# Changing an antibody Fv against RsfS

The target was ribosomal silencing factor RsfS from Gleimia.

Target sequence: MAISAQAREILDIAVAASEAKLGINPVALEVTDRMPFTDVFLVVSAESPRQVNAIANEIVDELIKHGHKRAKMEGKDEASWILVDCRDVIVHVMLDEKREFYALERLWADAPEVPIEVTPR

Starting Fv, with heavy (H:) and light (L:) chains each numbered sequentially: VH: QVQLQESGPGLVKPSETLSLTCTVSGGSSDSLYYFLGWIRQPPGKGLEWIGSISFGGRAYYNPSLKSRVTISVDTSKNQFSLKMNSMTAADTAVYYCARNDYTMDLEKGFTVSLYFDYWGQGTLVTVSS VL: QSALTQPPSVSGAPGQRVAISCTGSSAKVEALDLVHWYQQLPRTAPKLLIYGNNKRPSGVPDRFSGSQSGTSASLVITGLQPEDEADYFCQSWDSSLKISVFGTGTKVTVL

Predicted starting complex, target first:
Amino acid sequence: MAISAQAREILDIAVAASEAKLGINPVALEVTDRMPFTDVFLVVSAESPRQVNAIANEIVDELIKHGHKRAKMEGKDEASWILVDCRDVIVHVMLDEKREFYALERLWADAPEVPIEVTPR
Amino acid sequence: QVQLQESGPGLVKPSETLSLTCTVSGGSSDSLYYFLGWIRQPPGKGLEWIGSISFGGRAYYNPSLKSRVTISVDTSKNQFSLKMNSMTAADTAVYYCARNDYTMDLEKGFTVSLYFDYWGQGTLVTVSS
Amino acid sequence: QSALTQPPSVSGAPGQRVAISCTGSSAKVEALDLVHWYQQLPRTAPKLLIYGNNKRPSGVPDRFSGSQSGTSASLVITGLQPEDEADYFCQSWDSSLKISVFGTGTKVTVL
Repeated sequence: MAISAQAREILDIAVAASEAKLGINPVALEVTDRMPFTDVFLVVSAESPRQVNAIANEIVDELIKHGHKRAKMEGKDEASWILVDCRDVIVHVMLDEKREFYALERLWADAPEVPIEVTPR
Repeated sequence: QVQLQESGPGLVKPSETLSLTCTVSGGSSDSLYYFLGWIRQPPGKGLEWIGSISFGGRAYYNPSLKSRVTISVDTSKNQFSLKMNSMTAADTAVYYCARNDYTMDLEKGFTVSLYFDYWGQGTLVTVSS
Repeated sequence: QSALTQPPSVSGAPGQRVAISCTGSSAKVEALDLVHWYQQLPRTAPKLLIYGNNKRPSGVPDRFSGSQSGTSASLVITGLQPEDEADYFCQSWDSSLKISVFGTGTKVTVL
């Protein structure tokens, strides 16, 4: 049930990058039971499309900087929901208002949470 | 380029166990992030998915075959294995291994799907007395 | 029951357009999710042709295109050429059941 060491490393980098751009309410879900290639979804939100883009870009930049060069973004043009795909970890960066509407966490409610280090605010 | 090669016996007696190996070569270190699938095709017939396994050992099986199929991986040799018990004439087919990859879409909410991007050439397995 | 339905065959003259449909079983399909297509030339292994409904891997000519709407997906070949004579299979992944499902296959004949 534990996530892989590589997934943990990618997750920690993504969380730190999200925090640097003031990501809202980051939550990590262990999805190994339902996803063949992915151990973790990281879900984070932002108040504006600009902030969504900033979080997603920072995550990609930091992942590439740390050697995860396959990291890529999808959905960037709309900026209401951007995926950062790093295979072992998929980051969902959403407008906060869309997060409730899409109900990603509700549809994955049986997935265990993965501990993450978040700076108190 | 990623290359896949099936190997194993071409003839199996009824009730015996089929054992096939798929060797993956020619990839970069990125090959450690793929899923491998086994698919079979009876002569002149369509394709039937048998099962898939990740390099980490997570496996998914066709429910109609699950009771007699085991798929495994040997990470040190970059090799994947298929075992199928209780073979009958109906199991005569070309057996393929194929690399399983994924794609995602957001148009209708989050969706993910798996497909087979590289295929081995296949090996004919005949079940006959 | 768990196969995707395709017409058994379609044909066309060189230069013409052919289309191949792929539909889910009536029991479970409100809509097909992402659909993938494979070309199988005679006596060869299948080869990926289209993935994610409409994406072409490198090396696949743009005369091959795919689309999906509702419960159906379609592969279209324009400018049909003799080397396109092959069997074509659709495939999808059912994420809730964790199974891959192939279509019944379509033989394309070039007249």

All structures and binding outcomes here were predicted by computation rather than measured.

## Tyrosine at H:54

With tyrosine in place of H:Ser54 in CDR-H2, predicted affinity increased. The serine had only grazed target Pro36, whereas the tyrosine packed against it, probably because an aromatic face suits a proline ring. Although H:Asp101 lost its salt bridge to target Arg87, this mutant became the running best.

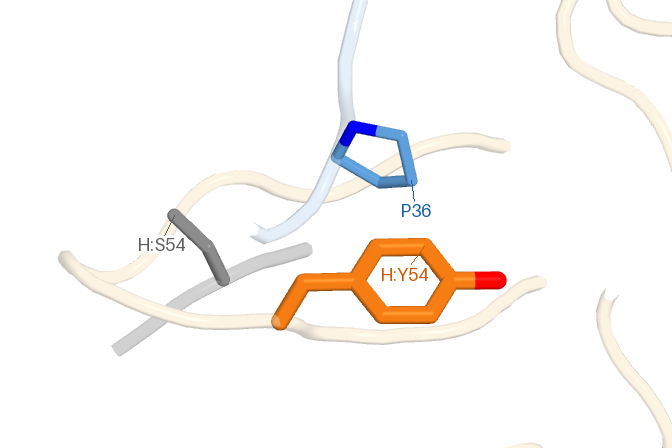
Tyrosine (orange) in place of H:Ser54 (gray), with target Pro36 (blue). Dashes in these pictures mark polar contacts in a single prediction; only those that persist from model to model count as bonds in the text.

## Lysine at H:102

Lysine in place of H:Tyr102 in CDR-H3 decreased predicted affinity. The tyrosine had lain against target Phe37, Asp85 and Arg87 and hydrogen-bonded to Asp85. Lysine formed a salt bridge with that aspartate but packed only against target Phe37, and H:Tyr54 lost its packing on target Pro36. The charge pair apparently did not repay the lost packing here, and the change was dropped.

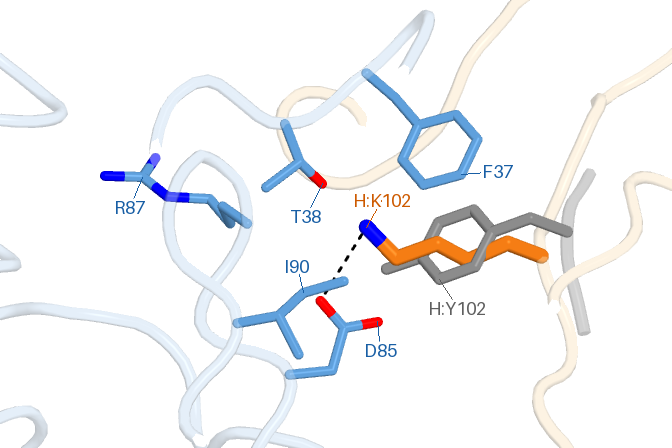
Lysine in place of H:Tyr102, with target Phe37, Asp85 and Arg87.

## Asparagine at H:33, phenylalanine at H:104

Asparagine in place of H:Tyr33 and phenylalanine in place of H:Met104 left predicted affinity about the same. In CDR-H1, the asparagine turned a faint contact with target Arg87 into packing and a backbone hydrogen bond. In CDR-H3, phenylalanine kept methionine's contacts with target Leu83, Asp85 and Ile90 and added Phe37. Packing lost by H:Phe35 and H:Phe55 may have offset these gains. The running best stood.

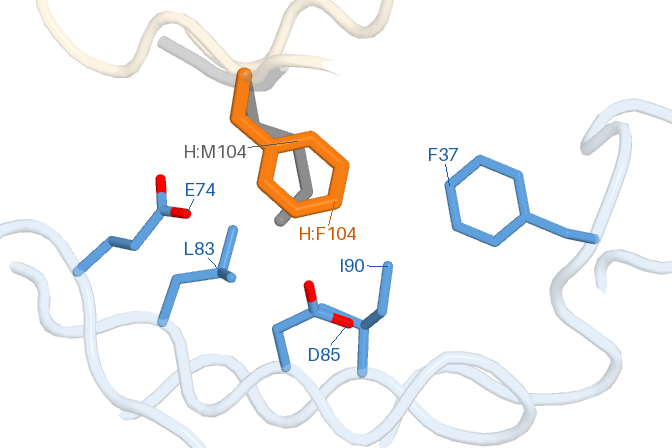
Phenylalanine in place of H:Met104, with target Phe37, Leu83, Asp85 and Ile90.

## Isoleucine at H:31, asparagine at H:33, phenylalanine at H:104, serine at H:107

A mutant with isoleucine in place of H:Ser31, asparagine in place of H:Tyr33, phenylalanine in place of H:Met104 and serine in place of H:Glu107 was predicted to bind more tightly. The phenylalanine added target Glu74 to methionine's contacts. Where the old residues had made only glancing contact, H:Asn33 and H:Ser107 formed backbone hydrogen bonds to target Arg87 and Tyr102 respectively, while H:Ile31 found no steady partner.

Comparison with the previous mutant suggested that H:Ile31, H:Ser107 or both made the difference, perhaps in concert with the other two changes. All four were carried forward.

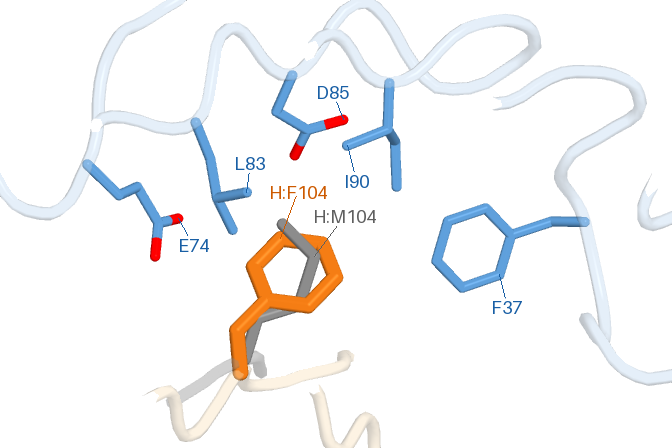
Phenylalanine in place of H:Met104, with target Glu74, Leu83, Asp85 and Ile90.

## Tyrosine at L:93

Predicted affinity held roughly steady with tyrosine in place of L:Trp93 in CDR-L3. Either ring rested on target Pro36, so the smaller aromatic seemed sufficient. The running best kept its tryptophan.

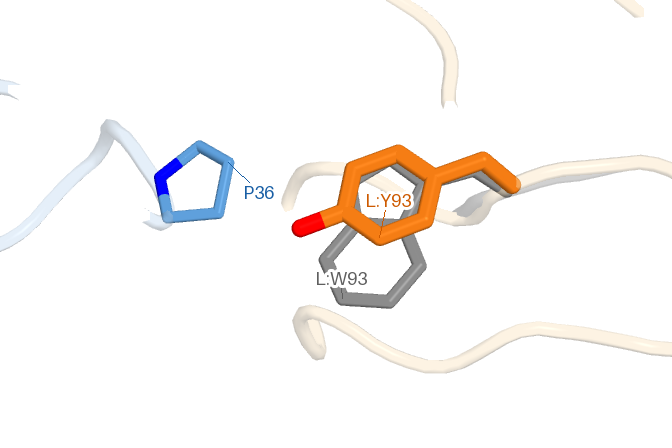
Tyrosine in place of L:Trp93, with target Pro36.

## Arginine at H:104, phenylalanine at H:109

Arginine in place of H:Phe104 and phenylalanine in place of H:Gly109, both in CDR-H3, sharply decreased predicted affinity. The arginine formed salt bridges with target Glu74 and Asp85 but gave up Ile90. H:Phe109 covered target Gly75, Trp81 and Leu83, where glycine had hardly engaged, while H:Leu106 lost its hold on the latter two. A charge beside nonpolar residues or displacement of the leucine could have been responsible. Neither change was kept.

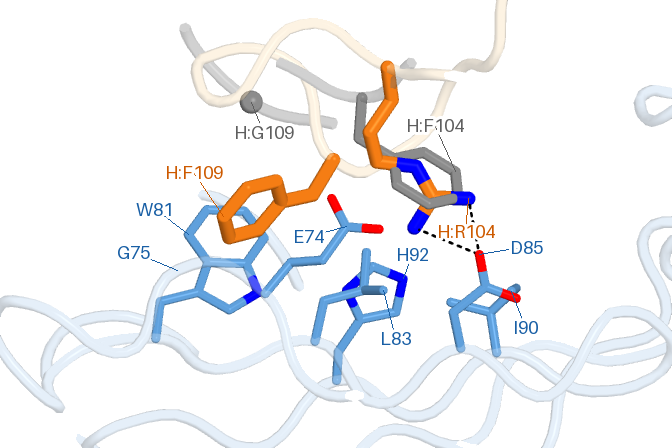
Arginine in place of H:Phe104 and phenylalanine in place of H:Gly109, with target Glu74, Trp81, Leu83 and Asp85.

## Leucine at H:58, serine at H:104

With leucine in place of H:Arg58 and serine in place of H:Phe104, the Fv was predicted to bind far more weakly. The CDR-H2 arginine had paired with target Asp39 and leaned on Phe37, but leucine made no lasting contact. Serine offered a hydrogen bond to target Glu74 instead of the ring's broad packing. Either loss may have been costly, and the mutant was discarded.

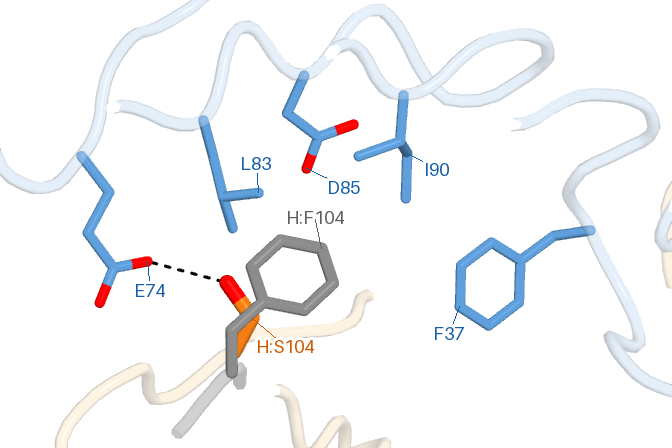
Serine in place of H:Phe104, with target Glu74, Leu83, Asp85 and Ile90.

## Glycine at H:35, lysine at H:54, leucine at H:58, tyrosine at H:109

Glycine in place of H:Phe35, lysine in place of H:Tyr54, leucine in place of H:Arg58 and tyrosine in place of H:Gly109 together decreased predicted affinity. Glycine removed the CDR-H1 ring that had met target Phe37 and Arg87, and leucine again broke the salt bridge to target Asp39. H:Lys54 hydrogen-bonded to the backbone of target Pro36 and packed against Phe37, and H:Tyr109 reached target Leu107. These gains seemingly fell short, and the running best was unchanged.

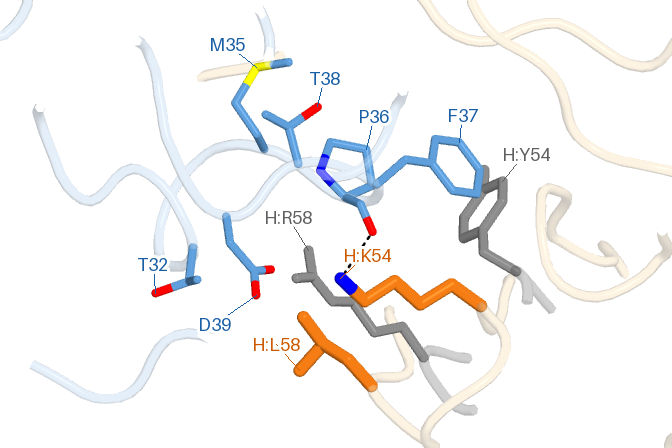
Lysine in place of H:Tyr54 and leucine in place of H:Arg58, with target Pro36, Phe37 and Asp39.

## Isoleucine at H:102, histidine at H:104

Isoleucine in place of H:Tyr102 and histidine in place of H:Phe104 brought a large decrease in predicted affinity. Isoleucine still touched target Phe37 but could not supply tyrosine's hydrogen bond to Asp85. Histidine bonded to that aspartate instead, yet lost the packing against target Glu74 and Ile90. The site appeared to prefer a polar tip at H:102 and a nonpolar group at H:104, although the effects could not be separated. Both changes were dropped.

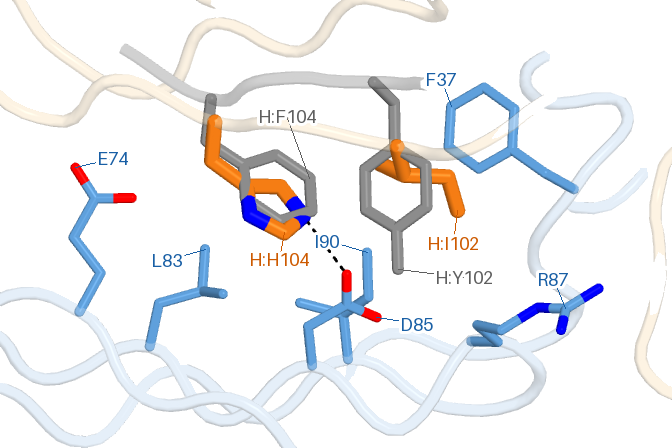
Isoleucine in place of H:Tyr102 and histidine in place of H:Phe104, with target Phe37, Leu83, Asp85 and Ile90.

## Methionine at H:35, lysine at H:102

With methionine in place of H:Phe35 and lysine in place of H:Tyr102, predicted affinity increased. Methionine gave up the ring's packing and only brushed target Phe37. Lysine preserved tyrosine's packing against target Phe37 and Asp85 and replaced the hydrogen bond with a salt bridge. Further salt bridges joined H:Asp101 to target Lys72 and L:Lys55 to target Glu74.

Lysine alone had lowered predicted affinity in an earlier background, so its value probably depended on its surroundings, whether the flexible methionine or the changes adopted since. This mutant became the running best.

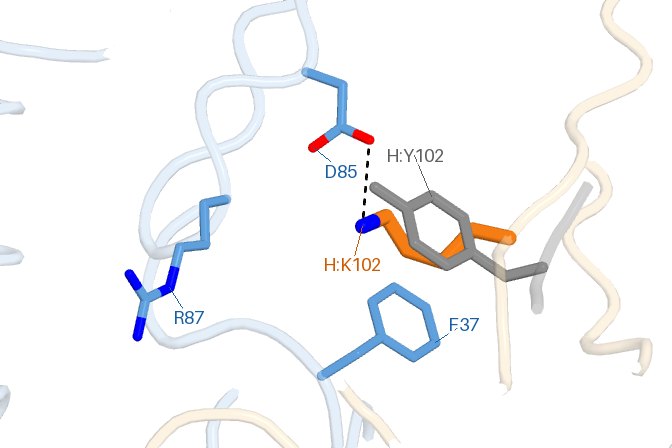
Lysine in place of H:Tyr102, with target Phe37, Asp85 and Arg87.

## Alanine at H:109, valine at L:93

The mutant carrying alanine in place of H:Gly109 and valine in place of L:Trp93 was predicted to bind much more weakly. Alanine lost glycine's light touch on target Trp81 and Tyr102, while valine kept tryptophan's partners, target Pro36 and Phe37. However, the Fv shifted on the target, and H:Tyr54 and H:Tyr60 came away from target Pro36. The contacts did not reveal which change caused the shift, and neither was retained.

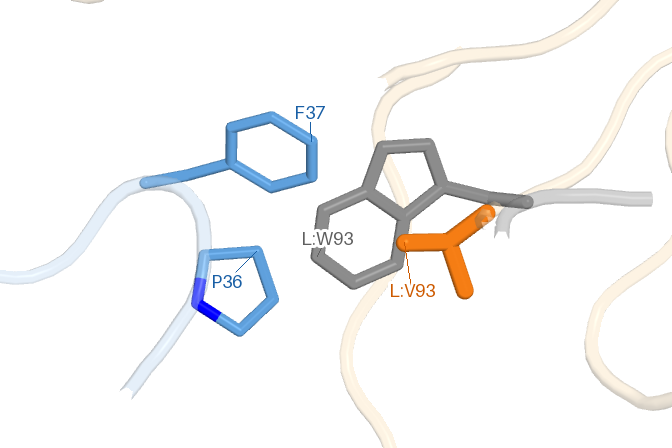
Valine in place of L:Trp93, with target Pro36 and Phe37.

## Asparagine at L:98

Asparagine in place of L:Lys98 in CDR-L3 made little difference to predicted affinity. Contact with target Pro36 survived, while packing against target Arg34 and a hydrogen bond to the Asp33 backbone disappeared, suggesting that they had contributed little. The lysine stayed.

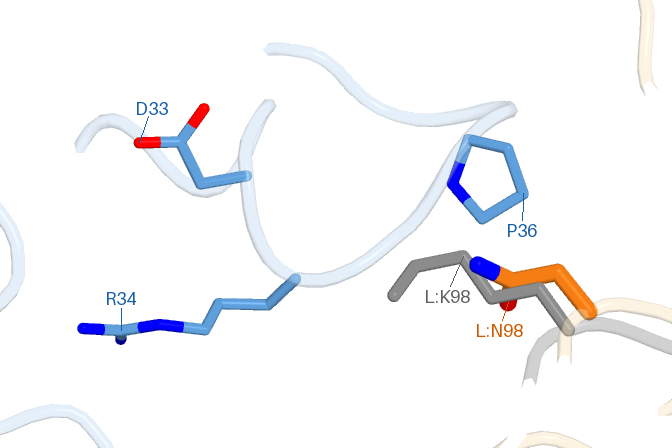
Asparagine in place of L:Lys98, with target Asp33, Arg34 and Pro36.

## Glutamate at H:55

With glutamate in place of H:Phe55 in CDR-H2, the Fv was predicted to bind about as tightly as before. Glutamate lay against target Arg87 as the ring had and added a salt bridge, but H:Leu32 lost its backbone hydrogen bond to that arginine. This loss, or the cost of stripping water from the charges, may have cancelled the gain. The change was not adopted.

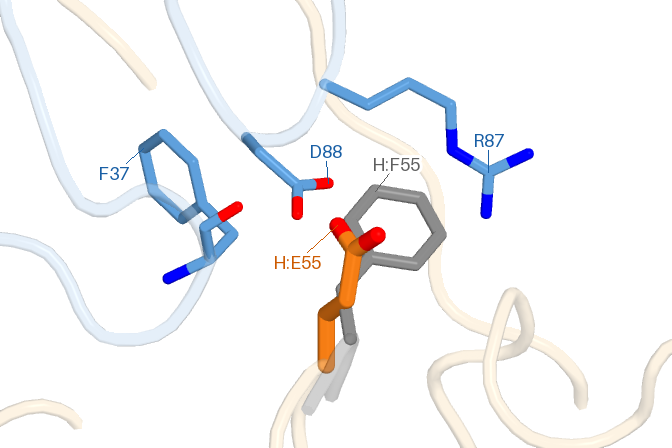
Glutamate in place of H:Phe55, with target Phe37, Arg87 and Asp88.

## Proline at H:32, tyrosine at H:106, alanine at H:107, aspartate at H:109

Proline in place of H:Leu32, tyrosine in place of H:Leu106, alanine in place of H:Ser107 and aspartate in place of H:Gly109 greatly decreased predicted affinity. The tyrosine kept leucine's packing and added hydrogen bonds to the backbone of target Glu74 and Gly75. However, proline lost the CDR-H1 backbone bond to target Arg87, neither H:Ala107 nor H:Asp109 held a contact, and H:Asp101 came close to the like-charged target Asp85. Adding proline and removing glycine may have distorted the loops. The running best remained in place.

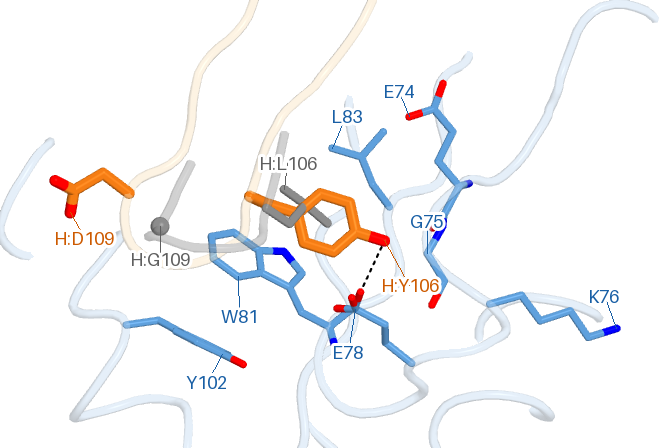
Tyrosine in place of H:Leu106 and aspartate in place of H:Gly109, with target Glu74, Gly75, Trp81 and Leu83.

## The final design and what the predictions favored

The best design overall arose in the tenth mutant and was predicted, with a confidently modelled interface, to bind far more tightly than the start. It carried H:Ile31, H:Asn33, H:Met35, H:Tyr54, H:Lys102, H:Phe104 and H:Ser107.

Final sequence: VH: QVQLQESGPGLVKPSETLSLTCTVSGGSSDILNYMLGWIRQPPGKGLEWIGSIYFGGRAYYNPSLKSRVTISVDTSKNQFSLKMNSMTAADTAVYYCARNDKTFDLSKGFTVSLYFDYWGQGTLVTVSS VL: QSALTQPPSVSGAPGQRVAISCTGSSAKVEALDLVHWYQQLPRTAPKLLIYGNNKRPSGVPDRFSGSQSGTSASLVITGLQPEDEADYFCQSWDSSLKISVFGTGTKVTVL

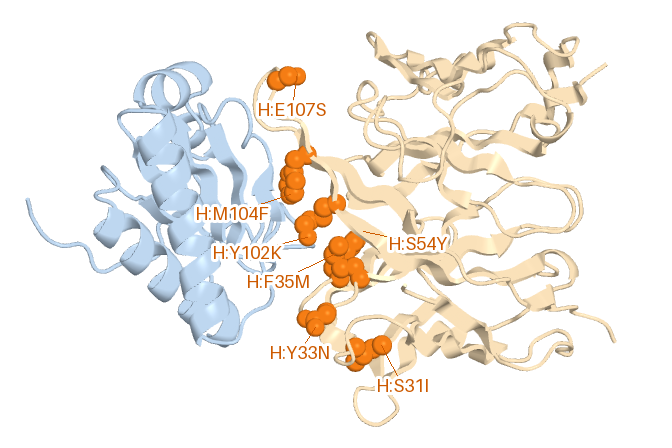
The final complex, with the target pale blue, the Fv pale orange and side chains differing from the start as orange spheres.

On the target's strands, the predictions favored large nonpolar side chains from CDR-H3: H:Phe104 over target Leu83 and Ile90, and H:Leu106 and the unvaried H:Phe110 around target Trp81 and Leu83. At the target's Pro36–Phe37 loop, they favored aromatic rings at H:54 and L:93. Polar partners completed the interface, with H:Arg58 facing target Asp39 and a hydrogen-bond donor at H:102, tyrosine or lysine according to context, facing target Asp85. H:55 and L:98 each tolerated the polar replacement tried.

The predictions disfavored mutants with a polar or charged residue at H:104, leucine at H:58 or any tested replacement for H:Gly109, though each of these came with other changes. They also gave little reason to trade established nonpolar packing for an extra salt bridge or hydrogen bond.